# Editing a nanobody against Fibrobacter HipA

The starting design was a 125-residue nanobody modelled against the serine/threonine-protein kinase HipA from Fibrobacter, possibly just one domain of it.

Target sequence: MNKTAHYRLRKACVLKNGKTAGYLLANKRRFVFIYDSDYLATGGSSIATGFPKAQRIFSSRYLFPFFSGLLPEGENLAYICRSLKLNPKDKFGLLLELAQNETIGAITVRGIE

Starting nanobody: EVQLVESGGGVVQPGRSLRLSCAASGFPLILYNLHWVRQAPGKGLEWIGNIDVLGDIDYNPSLKSLVTISRDDSTNTLYLQMNSLRAEDTAIYYCARSDDFFGSSDELDFEIASWGKGTLVTVSS

Co-folded model of the target and the binder:
């Protein structure tokens, strides 16, 4: 445990077709995706191939490929980050800024708190 | 308005079991690190254990064999099951919320954001 390093847990709501499908959480050490219980109970489709609904909680040391795939890459990312004054190394922050509206697969990522 | 409301306390005979509930409102409890803490008469706070965002549970080593923490997303409720209760388990029991992923500690090293008002458990014959 590291008591002297207070990293705020960053949280986002992940919507599919306008319905809350789950939550994406992050600190400097890991990312977690958690399916919303009502979404699972009402038979909502999985958000992506790597997120089977039989498993509710997913954890990774880095941003899950599905979510990182929602972001621009290379020169497009550099241009967008320069234009919007965004940190290209902050993948969670990029997701909040760039996926809060209309993404492929009807997925929206919106910050909470 | 974030609220945590404990219930289930009361008078219970030594050797019996008791389950405490903590009803959370204003936030989905699965998104936070949740703790049980108690304070016996005239003593300081004693950390019982926590359940983190990943579902990992950690307990105070001195209490590990006597308690079980669980949660229920559908009712937004945290539970503490206590078994083989003793007179020294008499205390006010609190649930608490912190904002970190941190799963375990022998001490309260979490930044506690919210506390409940507590529920009194009295173990007496």
């Amino acid at each position: 445990m590291n008591k002297t390093a207070h990293y705020r847990l960053r949280k986002a709501c992940v919507l599919k077709n306008g319905k809350t499908a789950g939550y994406l959480l992050a600190n400097k050490r890991r990312f977690v995706f958690i399916y919303d219980s009502d979404y699972l109970a009402t038979g909502g489709s999985s958000i992506a191939t790597g997120f089977p609904k039989a498993q509710r909680i997913f954890s990774s040391r880095y941003l899950f490929p599905f979510f990182s795939g929602l972001l621009p890459e290379g020169e497009n990312l550099a241009y967008i980050c320069r234009s919007l004054k965004l940190n290209p190394k902050d993948k969670f922050g990029l997701l909040l800024e760039l996926a809060q509206n209309e993404t492929i697969g009807a997925i929206t990522v919106r910050g909470i708190e | 308005e974030v609220q945590l409301v404990e219930s289930g306390g009361g008078v219970v005979q030594p050797g019996r079991s008791l389950r405490l509930s903590c009803a959370a409102s204003g936030f989905p409890l699965i998104l936070y690190n949740l703790h049980w803490v108690r304070q016996a008469p005239g003593k300081g706070l004693e950390w019982i254990g926590n359940i983190d965002v990943l579902g990992d549970i950690d307990y105070n080593p001195s209490l590990k064999s006597l308690v079980t923490i669980s949660r229920d997303d559908s009712t937004n409720t945290l539970y503490l099951q206590m078994n083989s209760l003793r007179a020294e388990d008499t205390a006010i029991y609190y649930c608490a919320r912190s904002d970190d992923f941190f799963g375990s500690s022998d001490e309260l090293d979490f930044e506690i954001a919210s506390w409940g008002k507590g529920t009194l458990v009295t173990v007496s014959s």

Numbering runs sequentially along each chain, not by an antibody scheme, and residues belong to the nanobody unless marked as the target's. All structures, and all gains or losses in binding, were computed rather than measured.

In CDR1, I30 rested on target I34, L31 on target K11, Y23 and L25, and Y32 on target K11. In CDR2, V53 met target L25, and L54 met target R30 and V32. Framework D73 formed a salt bridge with target R56, while F101 in CDR3 lay against target L9, A26, N27 and V32.

Each trial was compared with the parent sequence, the best design so far, and edits carried forward only when they improved on it.

## Trial 1: Y32D, F101T, F102Y

Y32 leaned on target K11, F101 covered the patch around target L9, and F102 grazed target R29. The variant was a poorer predicted binder and could not be placed reliably. Stripping two aromatic rings from the interface may have been responsible.

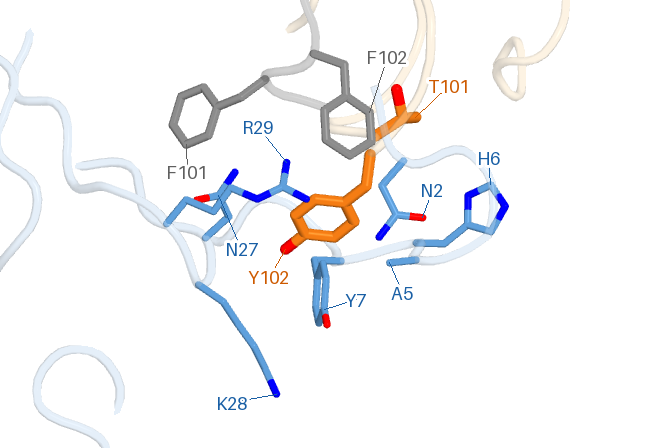
F101T and F102Y overlaid on the parent's pose near target Y7, N27 and R29, with old side chains gray, new ones orange and target residues blue. Here and below, any dashes link polar atoms that lie close in one sampled model; the description keeps to bonds found in a majority of the models.

## Trial 2: Y32E, F102D

Acids replaced the rings beside target K11 and R29. This was predicted to improve binding and became the parent sequence. In a shifted pose, E32 paired with target K11, while D102 formed salt bridges with target R29 and R30 and a hydrogen bond to target N27. Complementing these basic residues probably helped, though neither edit was isolated.

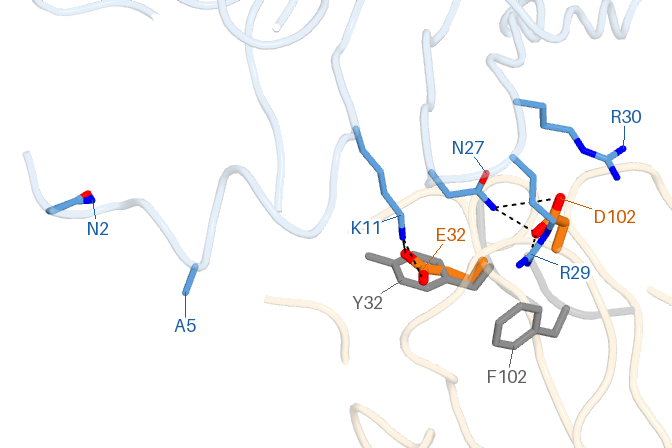
F102D and Y32E with target K11, N27, R29 and R30.

## Trial 3: D99N, S104E

Neither CDR3 residue had a steady target contact. Predicted binding was essentially unchanged. N99 brushed target L9 and E104 made a backbone hydrogen bond with target R29, apparently for little net benefit.

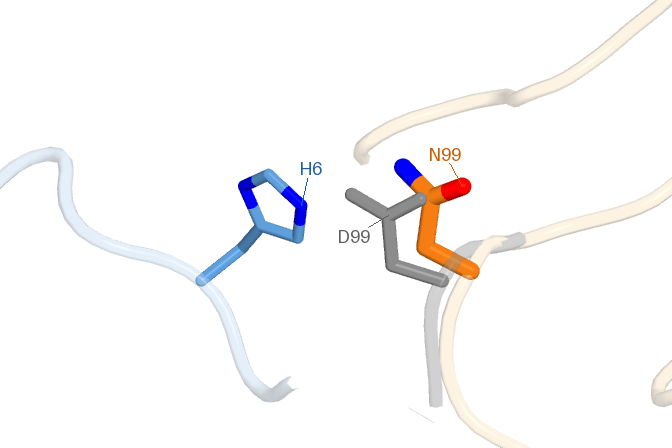
D99N with target H6.

## Trial 4: P28K, E32Y, G103P

P28 in CDR1 sat on target Y23, E32 paired with target K11, and G103 had no lasting partner. The variant was predicted to bind more tightly, so all three edits were kept.

The pose shifted again. K28 retained target Y23 and added a salt bridge to target D36, Y32 lay against target K11, and P103 met target R30. F101 also gained a backbone-to-backbone hydrogen bond with target Y7. Proline may have stiffened CDR3 in a useful shape, but the credit belongs to the set.

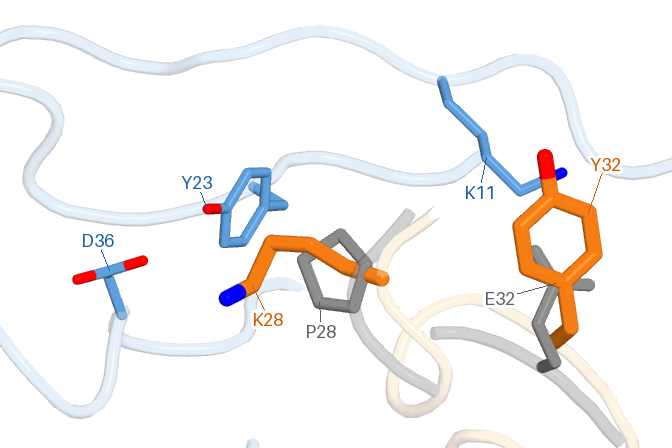
P28K and E32Y with target K11, Y23 and D36.

## Trial 5: L31V, V53T, F101L

L31 touched target K11, Y23 and L25, V53 touched target L9 and L25, and F101 lay on target L9 and R30. The edits were predicted to impair binding severely. No dependable pose emerged, perhaps because smaller or more polar side chains covered this hydrophobic surface poorly.

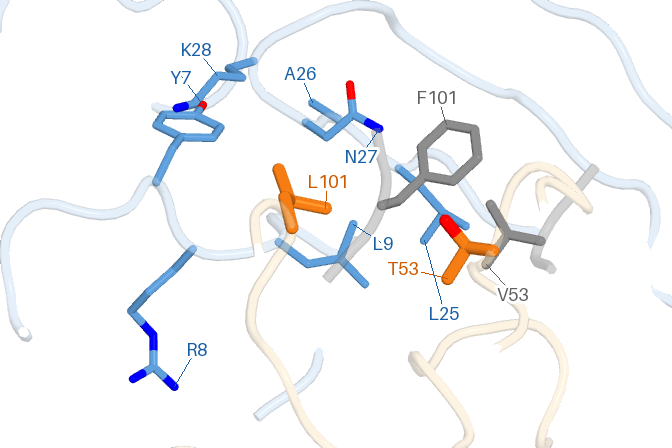
F101L and V53T with target Y7, L9, L25 and N27.

## Trial 6: I30F, L54V, E111R

I30 skimmed target I34 and R56, L54 contacted target V32, and E111 in CDR3 rested on target T4. This variant was expected to be a weaker binder. F30 reached target Y23 and I34, and V54 met target R30, V32 and I57, but R111 held no steady contact. Arginine may have been unwelcome near the target's basic N-terminal region.

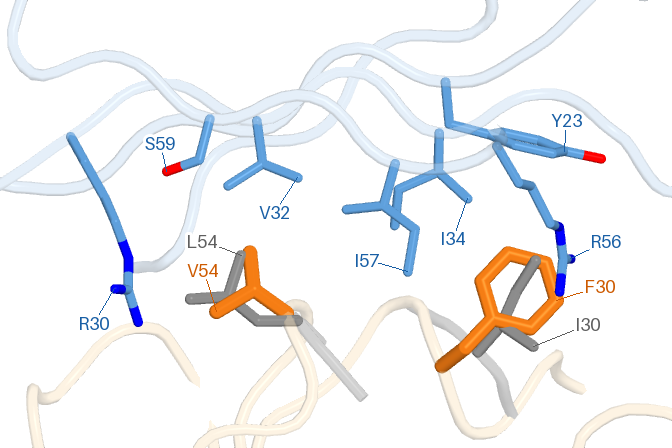
L54V and I30F with target Y23, V32, I34 and I57.

## Trial 7: Y32R, D100G, D102I

Y32 contacted target K11, D100 touched target T4, and D102 lay on target Y7 while pairing with target R29. Predicted binding fell sharply, and the pose was uncertain. Adding a positive charge and removing two acids plausibly worked against this basic surface.

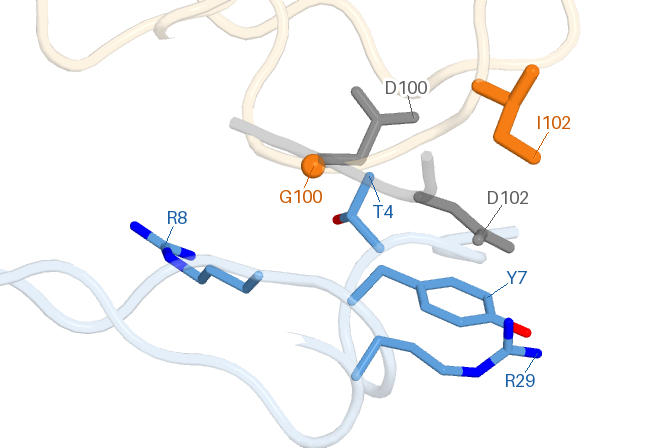
D102I and D100G overlaid on the parent's pose, with target T4, Y7, R8 and R29.

## Trial 8: I30F, E111D

I30 lay loosely by target I34 and R56, and E111 against target T4. The pair was inferior by the score. F30 settled on target Y23 and I34, and D111 paired with target R8. However, K28 lost its bridge to target D36 and F101 its backbone bond to target Y7, which may have outweighed the gains.

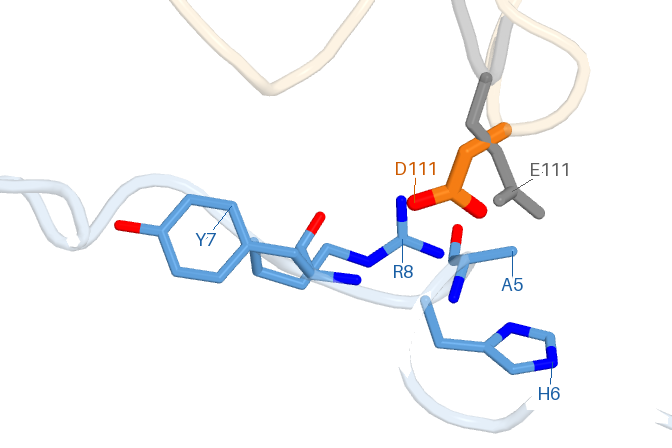
E111D near target Y7 and R8, with the parent overlaid on the new pose.

## Trial 9: Y32D, G55L

Y32 rested on target K11, and G55 in CDR2 just reached target I57. The result was a much poorer predicted binder. D32 formed a salt bridge with target K11, but the like-charged R97 now sat near that lysine, and L55 gained nothing. Lost contacts from K28 to target D36 and F101 to target R30 may have contributed.

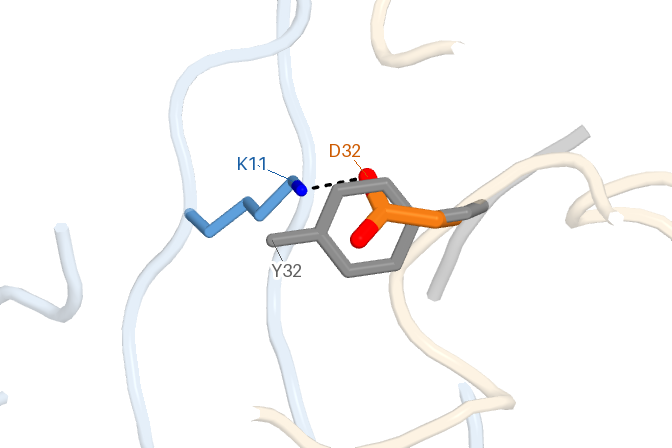
Y32D with target K11.

## Trial 10: I30M, D102N

I30 grazed target I34 and R56, while D102 contacted target Y7 and R29. The prediction stayed about level. M30 met target Y23, and N102 kept target Y7 without the salt bridge. Either that bridge was dispensable or methionine compensated for it.

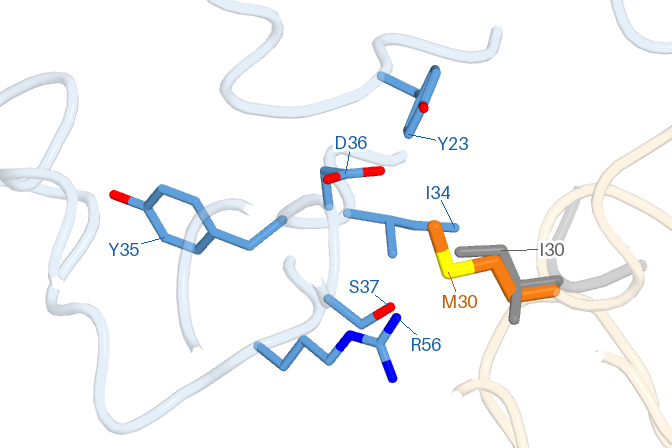
I30M with target Y23, I34 and R56.

## Trial 11: I30F, E111Y

Aromatics replaced I30, near target I34 and R56, and E111, on target T4. The variant was predicted to bind far more weakly. F30 engaged target Y23, I34 and R56, but Y111 only brushed target K3. F101 lost its hydrogen bonds to target Y7 and N27, suggesting that CDR3 had been unsettled.

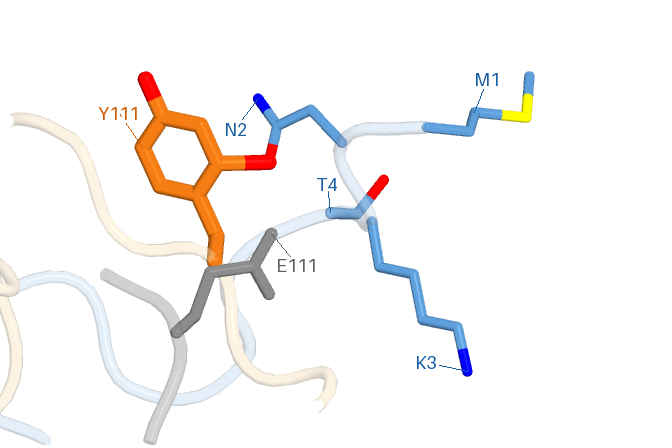
E111Y with target K3 and T4.

## Trial 12: F101W, F110Y

F101 lay on target L9 and R30, with backbone hydrogen bonds to target Y7 and N27, whereas F110 had no steady partner. The pair was superior by the score and entered the parent sequence.

W101 preserved those contacts and added target V32, while Y110 remained unengaged. Elsewhere, L54 gained target S59 and L108 gained target K3. Fuller coverage by the larger indole ring is the likeliest explanation, although an indirect contribution from Y110 cannot be excluded.

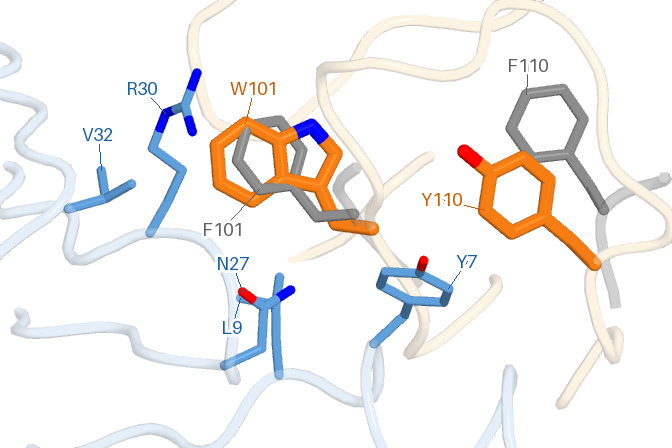
F101W and F110Y with target Y7, L9, N27, R30 and V32.

## Trial 13: W101H, S104Y

W101 spanned target L9, R30 and V32, and S104 hydrogen-bonded to target R29. These edits were predicted to impair binding greatly. H101 kept no steady contact, Y104 only grazed target R29, and D99 lost its backbone bond to target L9. Histidine was probably too small and polar for the patch.

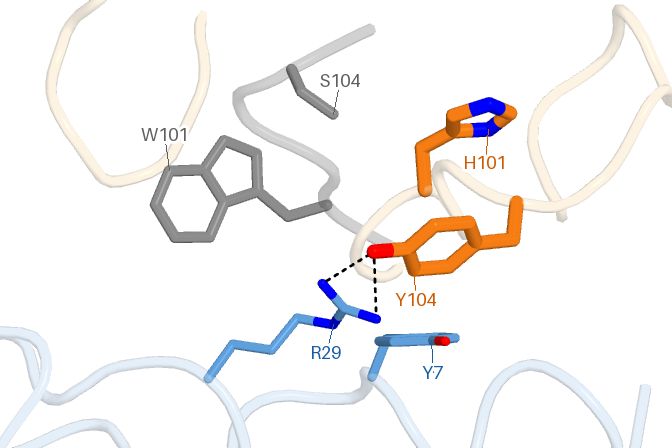
W101H and S104Y near target Y7 and R29, with the parent overlaid on the new pose.

## Trial 14: I30F, S105G

I30 still only skimmed target I34 and R56, and S105 in CDR3 had no stable contact. The variant was expected to be a stronger binder and became the parent sequence.

F30 lay against target Y23 and I34, G105 remained free, and P103 gained target R29. The ring plausibly filled space that isoleucine left open. Earlier I30F variants had all changed E111 too, which may have masked a benefit, though G105 or the presence of W101 could also explain the difference.

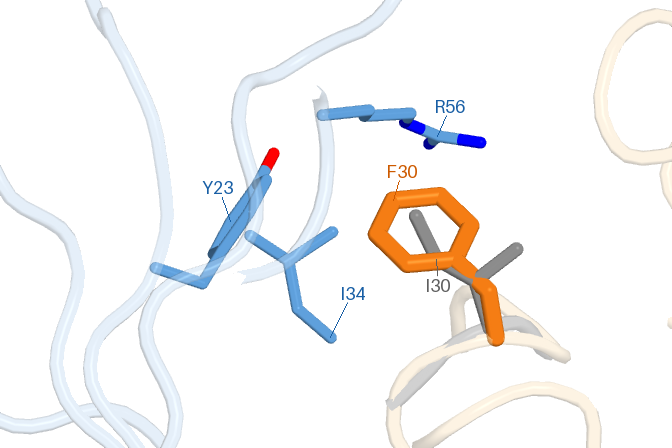
I30F with target Y23, I34 and R56.

## Trial 15: L54G, D100Y

L54 covered target V32 and S59, and D100 touched target Y7. Much weaker binding was predicted. Y100 contacted target T4, Y7 and R8, but G54 scarcely reached target V32 and I57. The new CDR3 contacts apparently could not offset losing the leucine, the acid, or both.

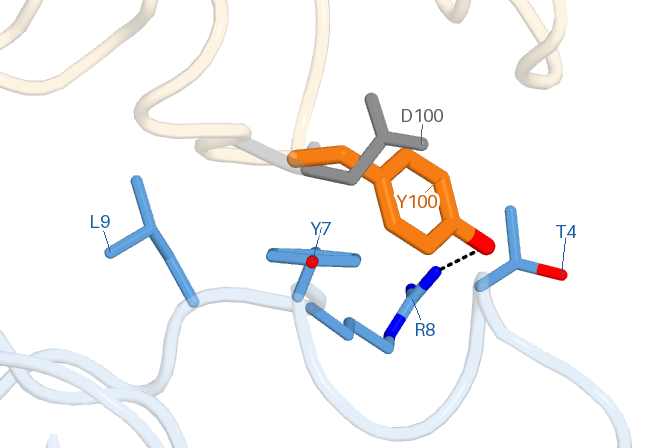
D100Y with target T4, Y7 and R8.

## Trial 16: D99G, E107D

D99 had a salt bridge with target R8 and a backbone bond with target L9, while E107 lightly touched target K3, Y7 and R29. The variant was far inferior by the score and had no trustworthy pose. Glycine may have loosened the backbone that paired with the target.

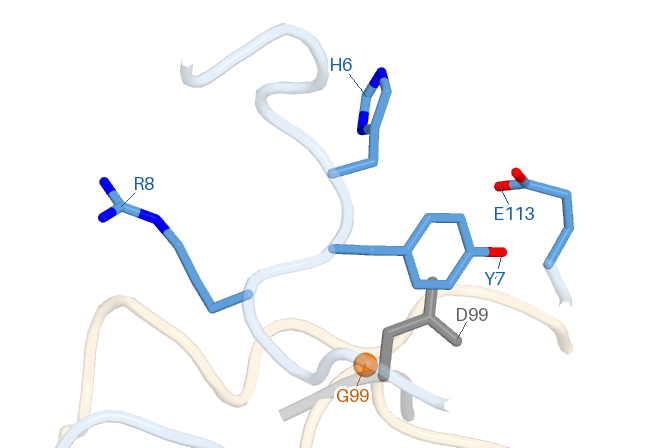
D99G with target Y7, R8 and E113.

## Trial 17: D99N, E111Y

D99 held target R8 and L9, and E111 sat on target T4. This was a far poorer predicted binder. N99 kept the backbone bond and exchanged the salt bridge for hydrogen bonds to target L9 and K11, while Y111 lost steady contact. Since D99N had been tolerated earlier, E111Y was the likelier cause.

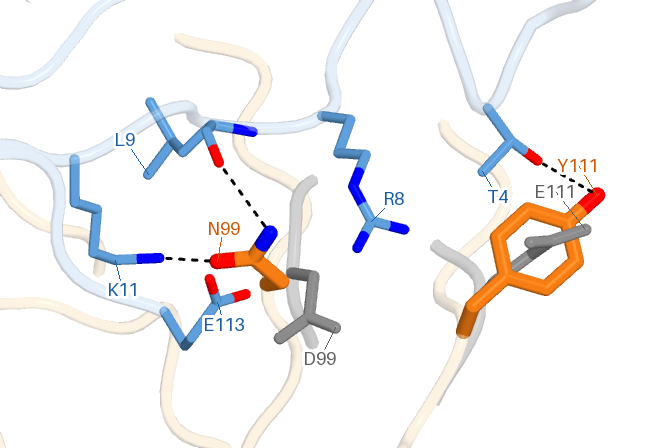
D99N and E111Y with target T4, R8, L9 and K11.

## Trial 18: D99N, D106Y

The same edit beside target R8 and L9 came with one at D106, which had no steady partner. Predicted binding hardly moved. N99 made the same bonds as in trial 17, and Y106 stayed unengaged. The contrast suggests that asparagine was acceptable and points again to E111Y for the previous loss.

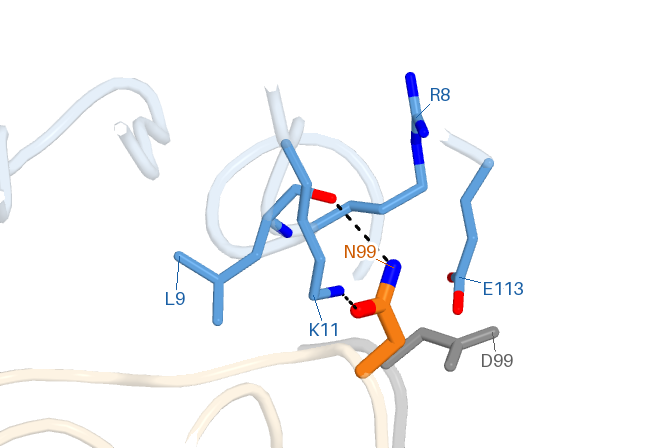
D99N with target R8, L9 and K11.

## Trial 19: L54Y, D102Y

L54 lay on target V32 and S59, and D102 contacted target Y7 and R29. The variant was expected to be a much weaker binder. Without a reliable pose, contacts cannot explain the loss, though either tyrosine may have been too bulky.

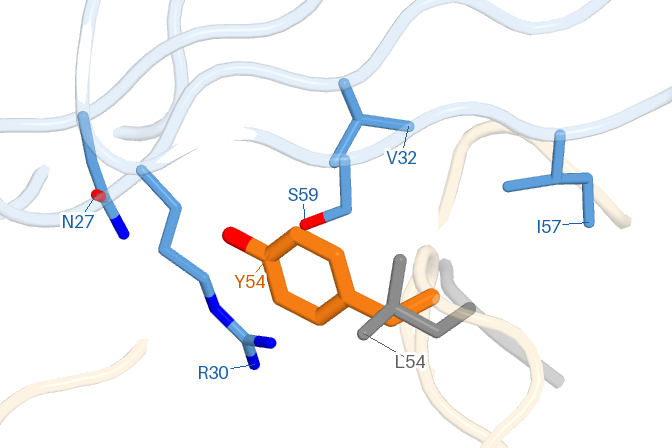
L54Y with target R30, V32, I57 and S59.

## The final design and what the target wants

The best design came from trial 14 and was predicted to bind far more tightly than the start, with moderate confidence in its modelled interface. It carried P28K, I30F, F101W, F102D, G103P, S105G and F110Y.

Final nanobody: EVQLVESGGGVVQPGRSLRLSCAASGFKLFLYNLHWVRQAPGKGLEWIGNIDVLGDIDYNPSLKSLVTISRDDSTNTLYLQMNSLRAEDTAIYYCARSDDWDPSGDELDYEIASWGKGTLVTVSS

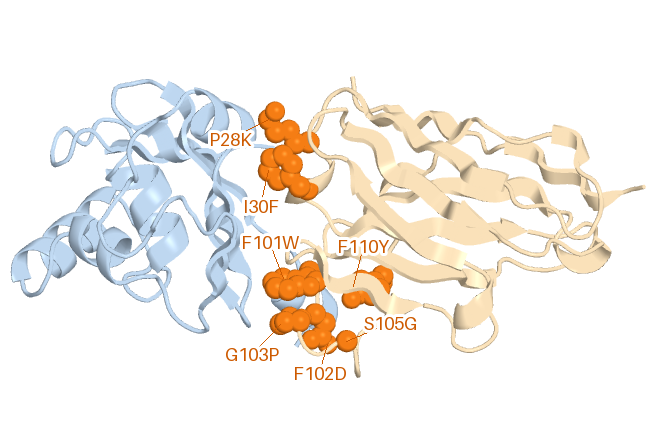
The final complex, with the target pale blue, the binder pale orange and side chains that differ from the start as orange spheres.

The predictions favored hydrophobic coverage of target L9, Y23, L25, V32 and I34. That meant a large aromatic at binder position 101, preferably tryptophan, supported by F30, L31, V53 and L54. K28 lay on target Y23, Y32 on target K11, and D73 paired with target R56.

Along the target's basic loops, they favored small polar side chains at binder positions 99 and 102, where aspartate formed salt bridges but asparagine was tolerated. They also favored P103 against target R29 and R30, intact backbone bonds to target Y7 and L9, and glutamate at 111, since every variant replacing it fared worse.

Because edits came in groups, the warnings are inferences. The predictions argued against shrinking position 101, replacing L54, putting glycine at 99 or placing bulky residues at 102. An added salt bridge or ring contact did not reliably help when established contacts were lost with it.